Designing a minibinder against a DUF5130 family protein from Actinomycetota

Target sequence: MLAGDSLTTDDVERIEVTVARERARCGVDFSVYVGALEQGRDTALALHAELGEAADDAVLVAVDPGARSTEIVTGAKARRWVDDRACALAALAMISSLSGGDLVGGICHGLTTLGDQARHPQALHTDQP

Starting binder: MSKEERKKALGKIVAEIVEKTGWKPDAEGADLSEEELELVLALFLSNPKNRELAIRIIKKYLA

Folding the sequences together gives this model.
């Protein structure tokens, strides 16, 4: 779910293209939220839960530009591929661009970092579900 | 400086850079490796809008 006055149609499309690309690369279902996180992480957890059946396989990347906060919520199944260390690295990678005023670049940087951390070597997974 | 002391110093540098940006990451408790911390620092240095801040803080900790 995307929100915010600062996102153009091109910005939204760039984020959506990045989500699709990283899903294709690593098999993780990314969701992005830009907007107020009034209760911080609790708000991000609620947004993640709203994904319903998809939540367990999903990673939510949430950014509140007004509060300058980031939250990454990993679903129970997604945690196999995206652990707390991957989330920490991605949050810091995002902030390196967000702090310079590049919201879209920051979000995309975080998504790319998460995808890189959640590797799925196709040649090695002959007996994986 | 030992590997453990270097990792601790890098962690403090990154934490202070992030603090000075005013941004709040969600992953405060994660234990990043020395290599991961170096990558993060390089990301801040590569962005012209962060570079002066990052250099100032690095000089404070790593003479």
């Amino acid at each position: 779910m995307l929100a915010g006055d600062s996102l153009t149609t091109d910005d939204v499309e760039r984020i959506e293209v990045t989500v699709a690309r990283e899903r294709a690369r690593c098999g993780v279902d990314f969701s992005v939220y830009v907007g107020a996180l009034e209760q911080g992480r609790d708000t991000a957890l609620a947004l993640h839960a709203e994904l319903g059946e998809a939540a367990d396989d999903a990673v939510l990347v949430a950014v509140d530009p007004g509060a300058r906060s980031t939250e990454i919520v990993t679903g129970a199944k997604a945690r196999r591929w995206v652990d707390d260390r991957a989330c920490a690295l991605a949050a810091l990678a995002m902030i390196s661009s967000l702090s310079g005023g590049d919201l879209v670049g920051g979000i995309c940087h975080g998504l790319t970092t998460l995808g890189d951390q959640a590797r799925h070597p196709q040649a090695l997974h002959t007996d994986q579900p | 400086m030992s590997k453990e002391e270097r990792k601790k110093a890098l962690g403090k540098i990154v934490a202070e850079i992030v603090e000075k940006t005013g941004w709040k990451p969600d992953a405060e408790g994660a234990d990043l490796s020395e290599e991961e911390l170096e990558l993060v620092l390089a990301l801040f240095l590569s962005n012209p809008k962060n570079r002066e801040l990052a250099i100032r803080i690095i000089k404070k900790y790593l003479a």

All structures and binding effects described here are predicted by computation rather than measured in a lab.

The first candidate, K24R+D26S+N47D, leaves predicted binding about where it started. The binder's Arg24 keeps the backbone hydrogen bonds that Lys24 made with the target's Arg68 and Thr70, but loses the bond to Ala67. Ser26 trades a salt bridge with the target's Arg41 for hydrogen bonds to Arg41 and Glu71, and Asp47 gives up Asn47's bond to the target's Ser96 backbone. The starting design remains the template, the best design so far and the base for further mutations.

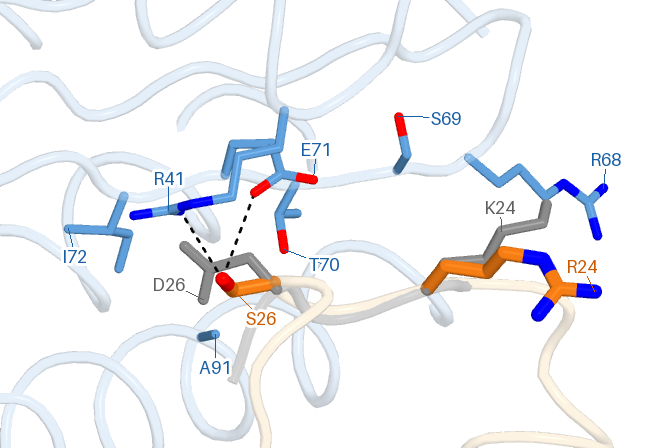
K24R and D26S beside the target's Arg41, Arg68, Thr70 and Glu71, with old side chains gray, new ones orange and target residues blue. Throughout, dashed lines are the polar contacts of just the one model drawn; the text goes by what most predictions agree on, which may be fewer bonds.

D26S+A27E+I57A also makes no real difference to the prediction. This time Ser26 keeps only its backbone pairing with the target's Thr70, Glu27 loses alanine's contact with the target's Ala88, and position 57 is off the interface either way. The Arg41 salt bridge looks dispensable, perhaps because Asp26 also sits near the target's negatively charged Glu71.

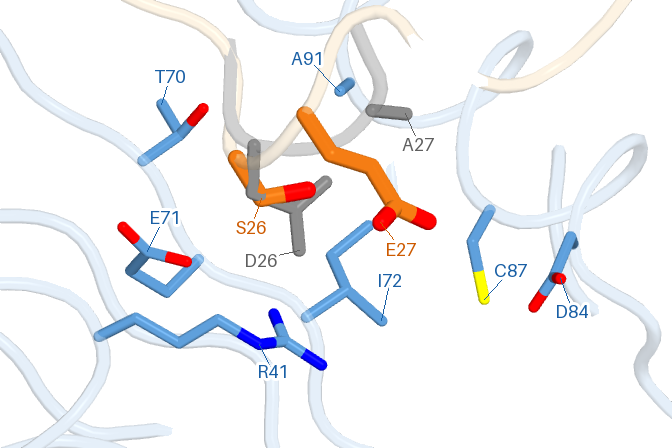
D26S and A27E with the target's Arg41, Thr70 and Glu71.

With D26N+A27S+L43R, the predicted result is again level. Asn26 hydrogen-bonds to the target's Arg41, and Ser27 to its Glu71. Arg43 lies against the target's Ala93 and His109, as leucine did, and adds a hydrogen bond to the histidine. New polar bonds may simply be worth little when they replace bonds to water.

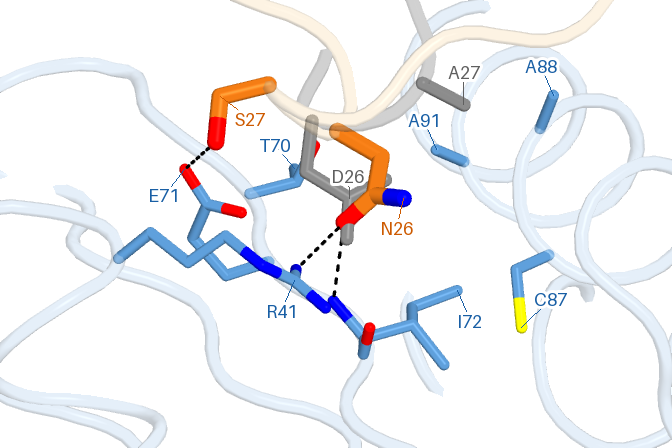
D26N and A27S with the target's Arg41, Thr70, Glu71 and Ala88.

W23Y+K24Y+D26N brings a large predicted loss. The binder's Trp23 fills a largely hydrophobic site between a target strand and helix, touching Val63, Arg68, Ser69, Thr70, Ile95, Leu98 and Ser99. The smaller Tyr23 misses Val63 and Ser69. Tyr24 keeps only its backbone pairing, and Asn26 loses the target's Arg41 and Thr70. Since D26N was tolerated earlier, suspicion falls on the tyrosines, particularly the poorer fit at 23.

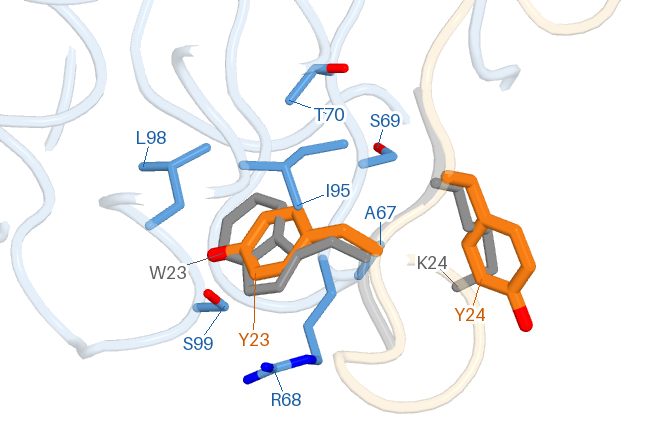
W23Y and K24Y with the target's Arg68, Ser69, Ile95 and Leu98.

P25M+E36D+N47E yields a predicted gain and becomes the template. Pro25 rested on Leu92 and Ile95 of the target helix, and the longer, flexible Met25 reaches Ala91 as well. Asp36 preserves the salt bridge to the target's Arg85, while Glu47 swaps the Ser96 hydrogen bond for contact with the target's Gly100. The binder's Leu32 also settles against Arg85, Ala88 and Leu89. Wider hydrophobic coverage of the helix is a plausible cause, though no mutation can be credited alone.

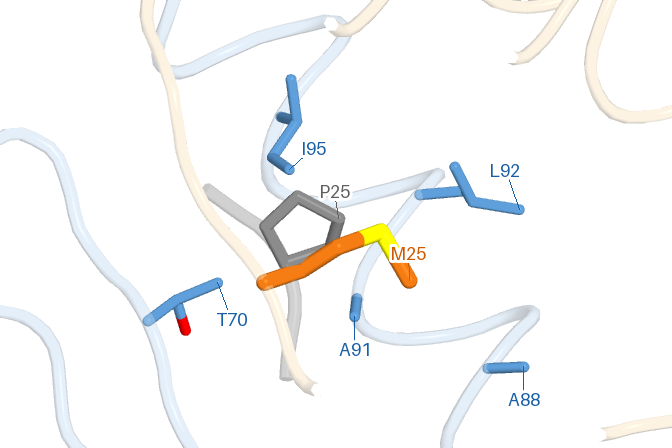
P25M with the target's Ala91, Leu92 and Ile95.

Against this new template, K24R+M25F+D26F is neutral in the prediction. Phe25 covers the same target residues as methionine, so the patch appears to accept either large hydrophobic side chain. Arg24 retains its backbone pairing, and Phe26 leans on the target's Arg41 without a salt bridge. The template keeps Met25.

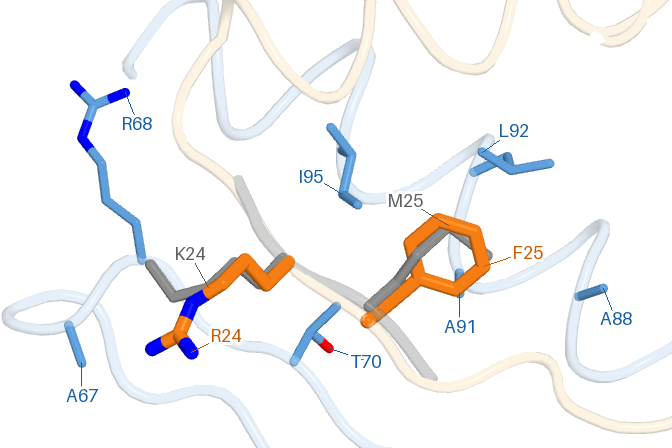
M25F and K24R with the target's Arg68, Ala91, Leu92 and Ile95.

A predicted gain comes from I13A+S33T+E34I, which takes over as the template. None of these positions makes lasting contact with the target before or after, and the binder's Leu32 actually loses touch with the target's Ala88. The contacts do not explain the result; an effect on the binder's own fold is one possibility.

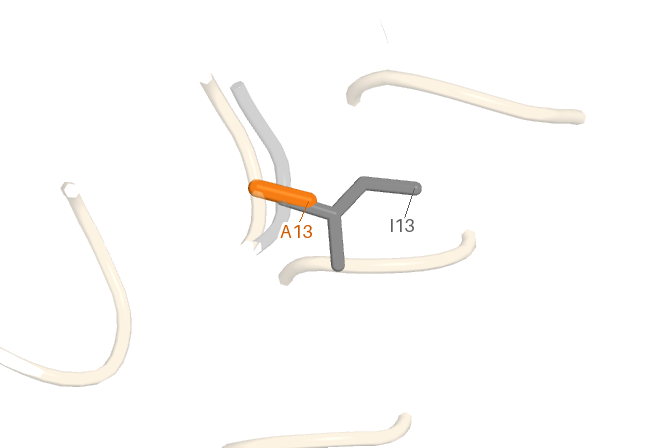
I13A, with no target residue close enough to be drawn.

D36T+L43F+F44L causes a large predicted loss, and the binder can no longer be placed on the target with any certainty. In the template, these residues line the binder's second helix: Asp36 pairs with the target's Arg85, Leu43 meets Ala93 and His109, and Phe44 covers Ile95 and Ser96. Removing the charge while reshaping both hydrophobic side chains may spoil the fit between the helices, but there are no reliable new contacts to check.

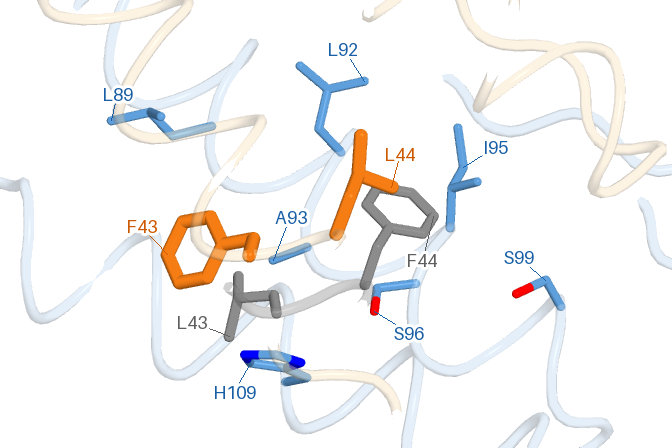
L43F and F44L with the target's Ala93, Ile95, Ser96 and His109.

Predicted binding holds steady with S2N+A27E+A42S. Neither the old nor the new side chains engage the target consistently, and the only addition is a contact between the binder's Asp26 and the target's Arg41. These positions seem to have room for polar residues, but the mutations are not kept.

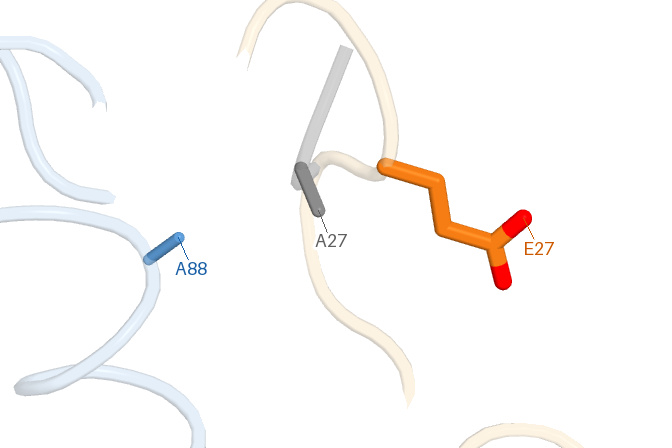
A27E near the target's Ala88.

For W23F+A30G+E47N, the outcome is a predicted loss. Phe23 still meets the target's Arg68, Ile95, Leu98 and Ser99 but, like tyrosine, falls short of Val63 and Ser69. Next door, Lys24 loses its hydrogen bond to the target's Ala67. Gly30 only grazes the target, as alanine did, and Asn47 restores the bond to Ser96. The smaller ring is the likeliest cause, although glycine could also loosen the binder's loop.

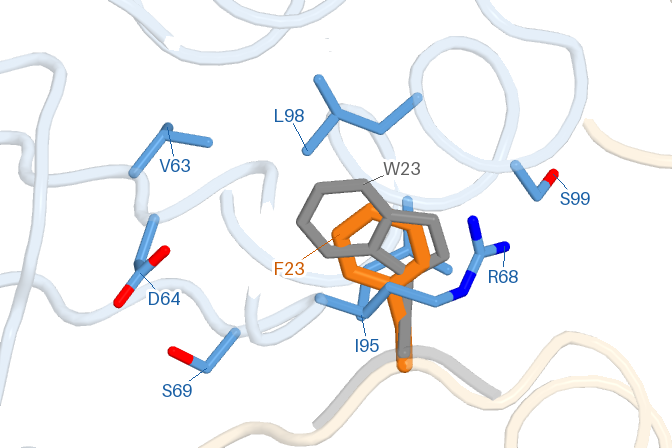
W23F with the target's Val63, Arg68, Ser69, Ile95 and Leu98.

K24V+D31Q+E47T produces neither a predicted gain nor a loss. Val24 drops lysine's contacts with the target's Ala67 and Ser69 yet still pairs with the backbone of Arg68 and Thr70, which suggests that the main chain does the important work here. Gln31 stays at the fringe of the target's Arg85, and Thr47 bonds to the target's Ser96 backbone instead of touching Gly100.

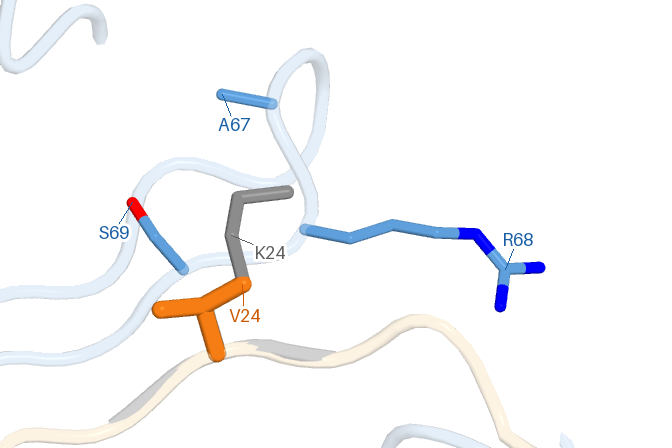
K24V with the target's Ala67, Arg68 and Ser69.

T21D+K24L+A30F results in a large predicted loss, which the contacts do little to explain. Asp21 keeps threonine's contacts with the target's Arg68 and Ser99 and adds a hydrogen bond to the serine. Leu24 loses Ala67, as the tolerated valine did, and Phe30 presses against the target's Ala88. A charge beside the tryptophan site could be costly, or the bulky ring could crowd the loop.

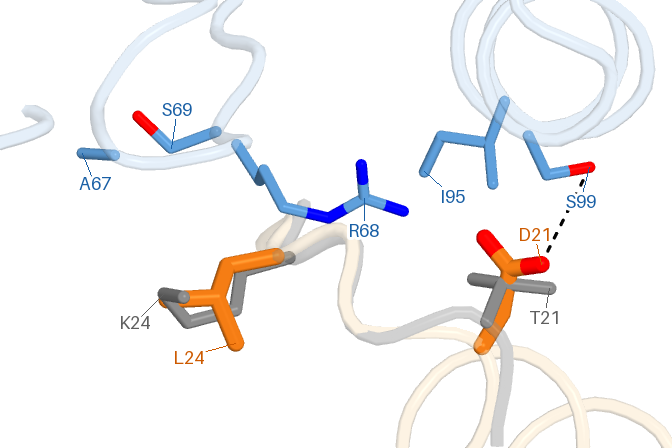
K24L and T21D with the target's Ala67, Arg68, Ser69 and Ser99.

D36W+L43S+N50S likewise suffers a large predicted loss, leaving no dependable model of the complex. Tryptophan removes the charge that paired with the target's Arg85, and Ser43 offers little surface to Ala93 and His109. Ser50 may be too short to replace Asn50's hydrogen bonds to the target's Ser96 and Ser99. Both candidates that remove the acid at 36 lose their placement, though both also alter position 43.

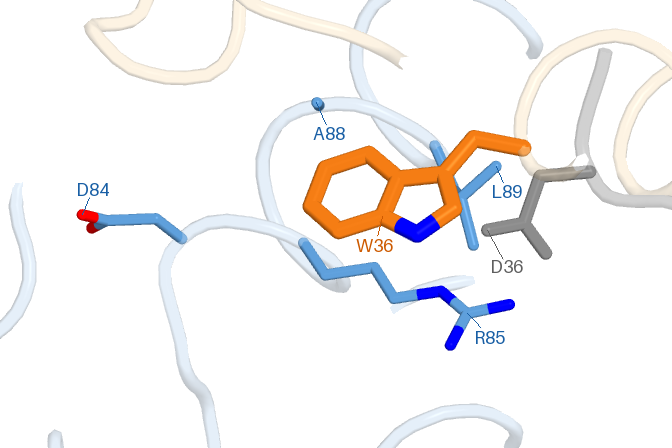
D36W with the target's Asp84, Arg85, Ala88 and Leu89.

The prediction is essentially unmoved by D31S+L43M+E47D. Met43 takes over leucine's contacts with the target's Ala93 and His109. Together with the earlier arginine, this suggests that a flexible side chain with enough hydrocarbon length is sufficient there. Ser31 remains marginal to the target's Arg85, and Asp47 only brushes its Ser96, Ser97 and Gly100.

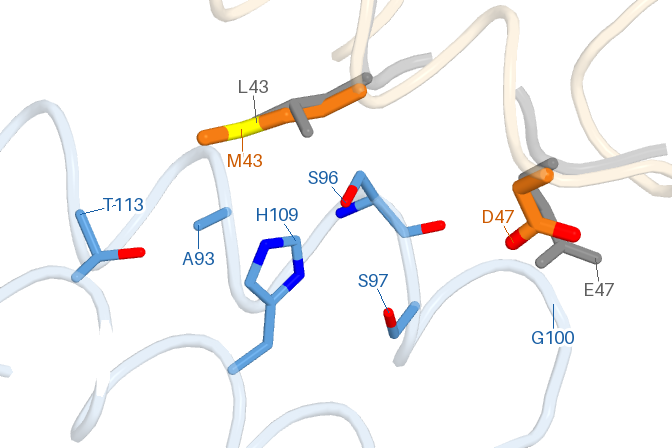
L43M and E47D with the target's Ala93, Ser96, Gly100 and His109.

K24R+A30S+E47N is predicted to bind about as well as the template. Arg24 again holds the backbone pairing, Ser30 sits lightly by the target's Asp84 and Ala88, and Asn47 bonds to its Ser96. Because E47N is tolerated here, the loss with W23F+A30G+E47N more likely came from the other mutations.

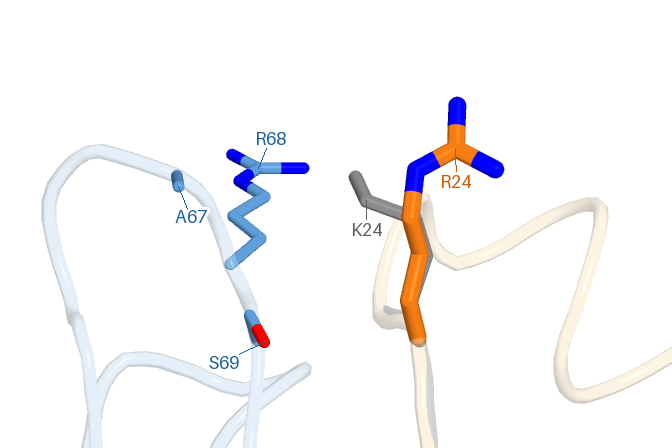
K24R with the target's Ala67, Arg68 and Ser69.

With D26R+V40W+F44N comes a large predicted loss. Arg26 puts a positive charge beside the target's Arg41, where there had been a salt bridge. Trp40 still touches the target's Leu92 and adds hydrogen bonds to it and Ser96, but is far bulkier than valine. Asn44 bonds to Ser96 while giving up phenylalanine's cover of Ile95. The binder's Leu43 and Glu47 also slip off Ala93 and Gly100. Repulsion, crowding and lost hydrophobic contact could all contribute.

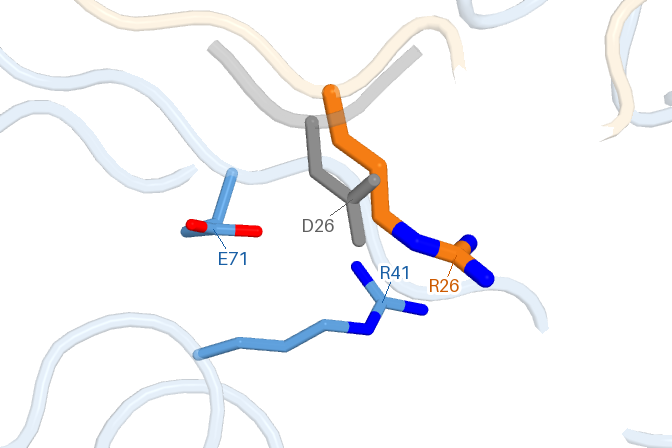
D26R with the target's Arg41 and Glu71.

The best design overall combines P25M+E36D+N47E with I13A+S33T+E34I. It shows a large predicted gain over the start, and its interface is modelled with confidence.

Final binder: MSKEERKKALGKAVAEIVEKTGWKMDAEGADLTIEDLELVLALFLSEPKNRELAIRIIKKYLA

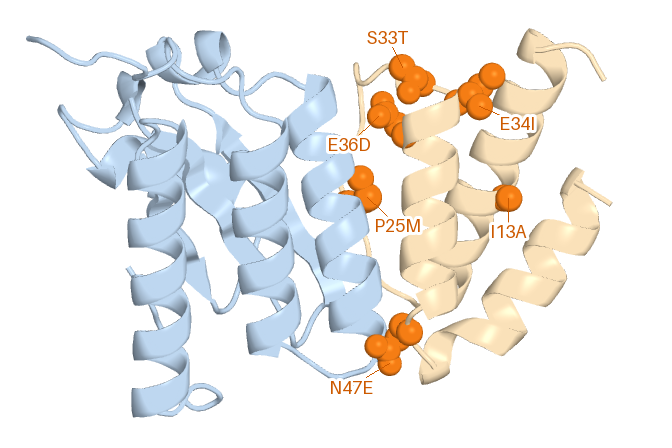
The final complex, with the target pale blue, the binder pale orange and the side chains that differ from the start as orange spheres.

The predictions favor a binder that covers the target's helix from Arg85 to Gly100 and pairs with the neighboring strand. In the binder's loop, that means tryptophan at 23 to reach Val63, a backbone at 24 that bonds to Arg68 and Thr70, and methionine or phenylalanine at 25 over Ala91, Leu92 and Ile95. The binder's Val14, Leu32, Val40 and Phe44 extend the hydrophobic cover, with leucine or another long, flexible residue at 43. At the ends of this patch, the favored designs keep an acid at 36 for the target's Arg85, Thr21 by its Arg68 and Ser99, and Lys49 and Asn50 bonding around its Ser96, Ser99 and Gly100.

Binder positions 26, 27, 31 and 47 tolerate varied side chains, and extra hydrogen bonds bring no evident predicted benefit. The changes to avoid are a smaller ring at 23, a charge at 21, a positive charge at 26, bulk at 30 or 40, loss of the acid at 36, serine or phenylalanine at 43, and smaller residues at 44 or 50. Each appeared only alongside other mutations, so these warnings are inferences. Positions away from the interface also deserve attention, since one predicted gain came entirely from mutations there.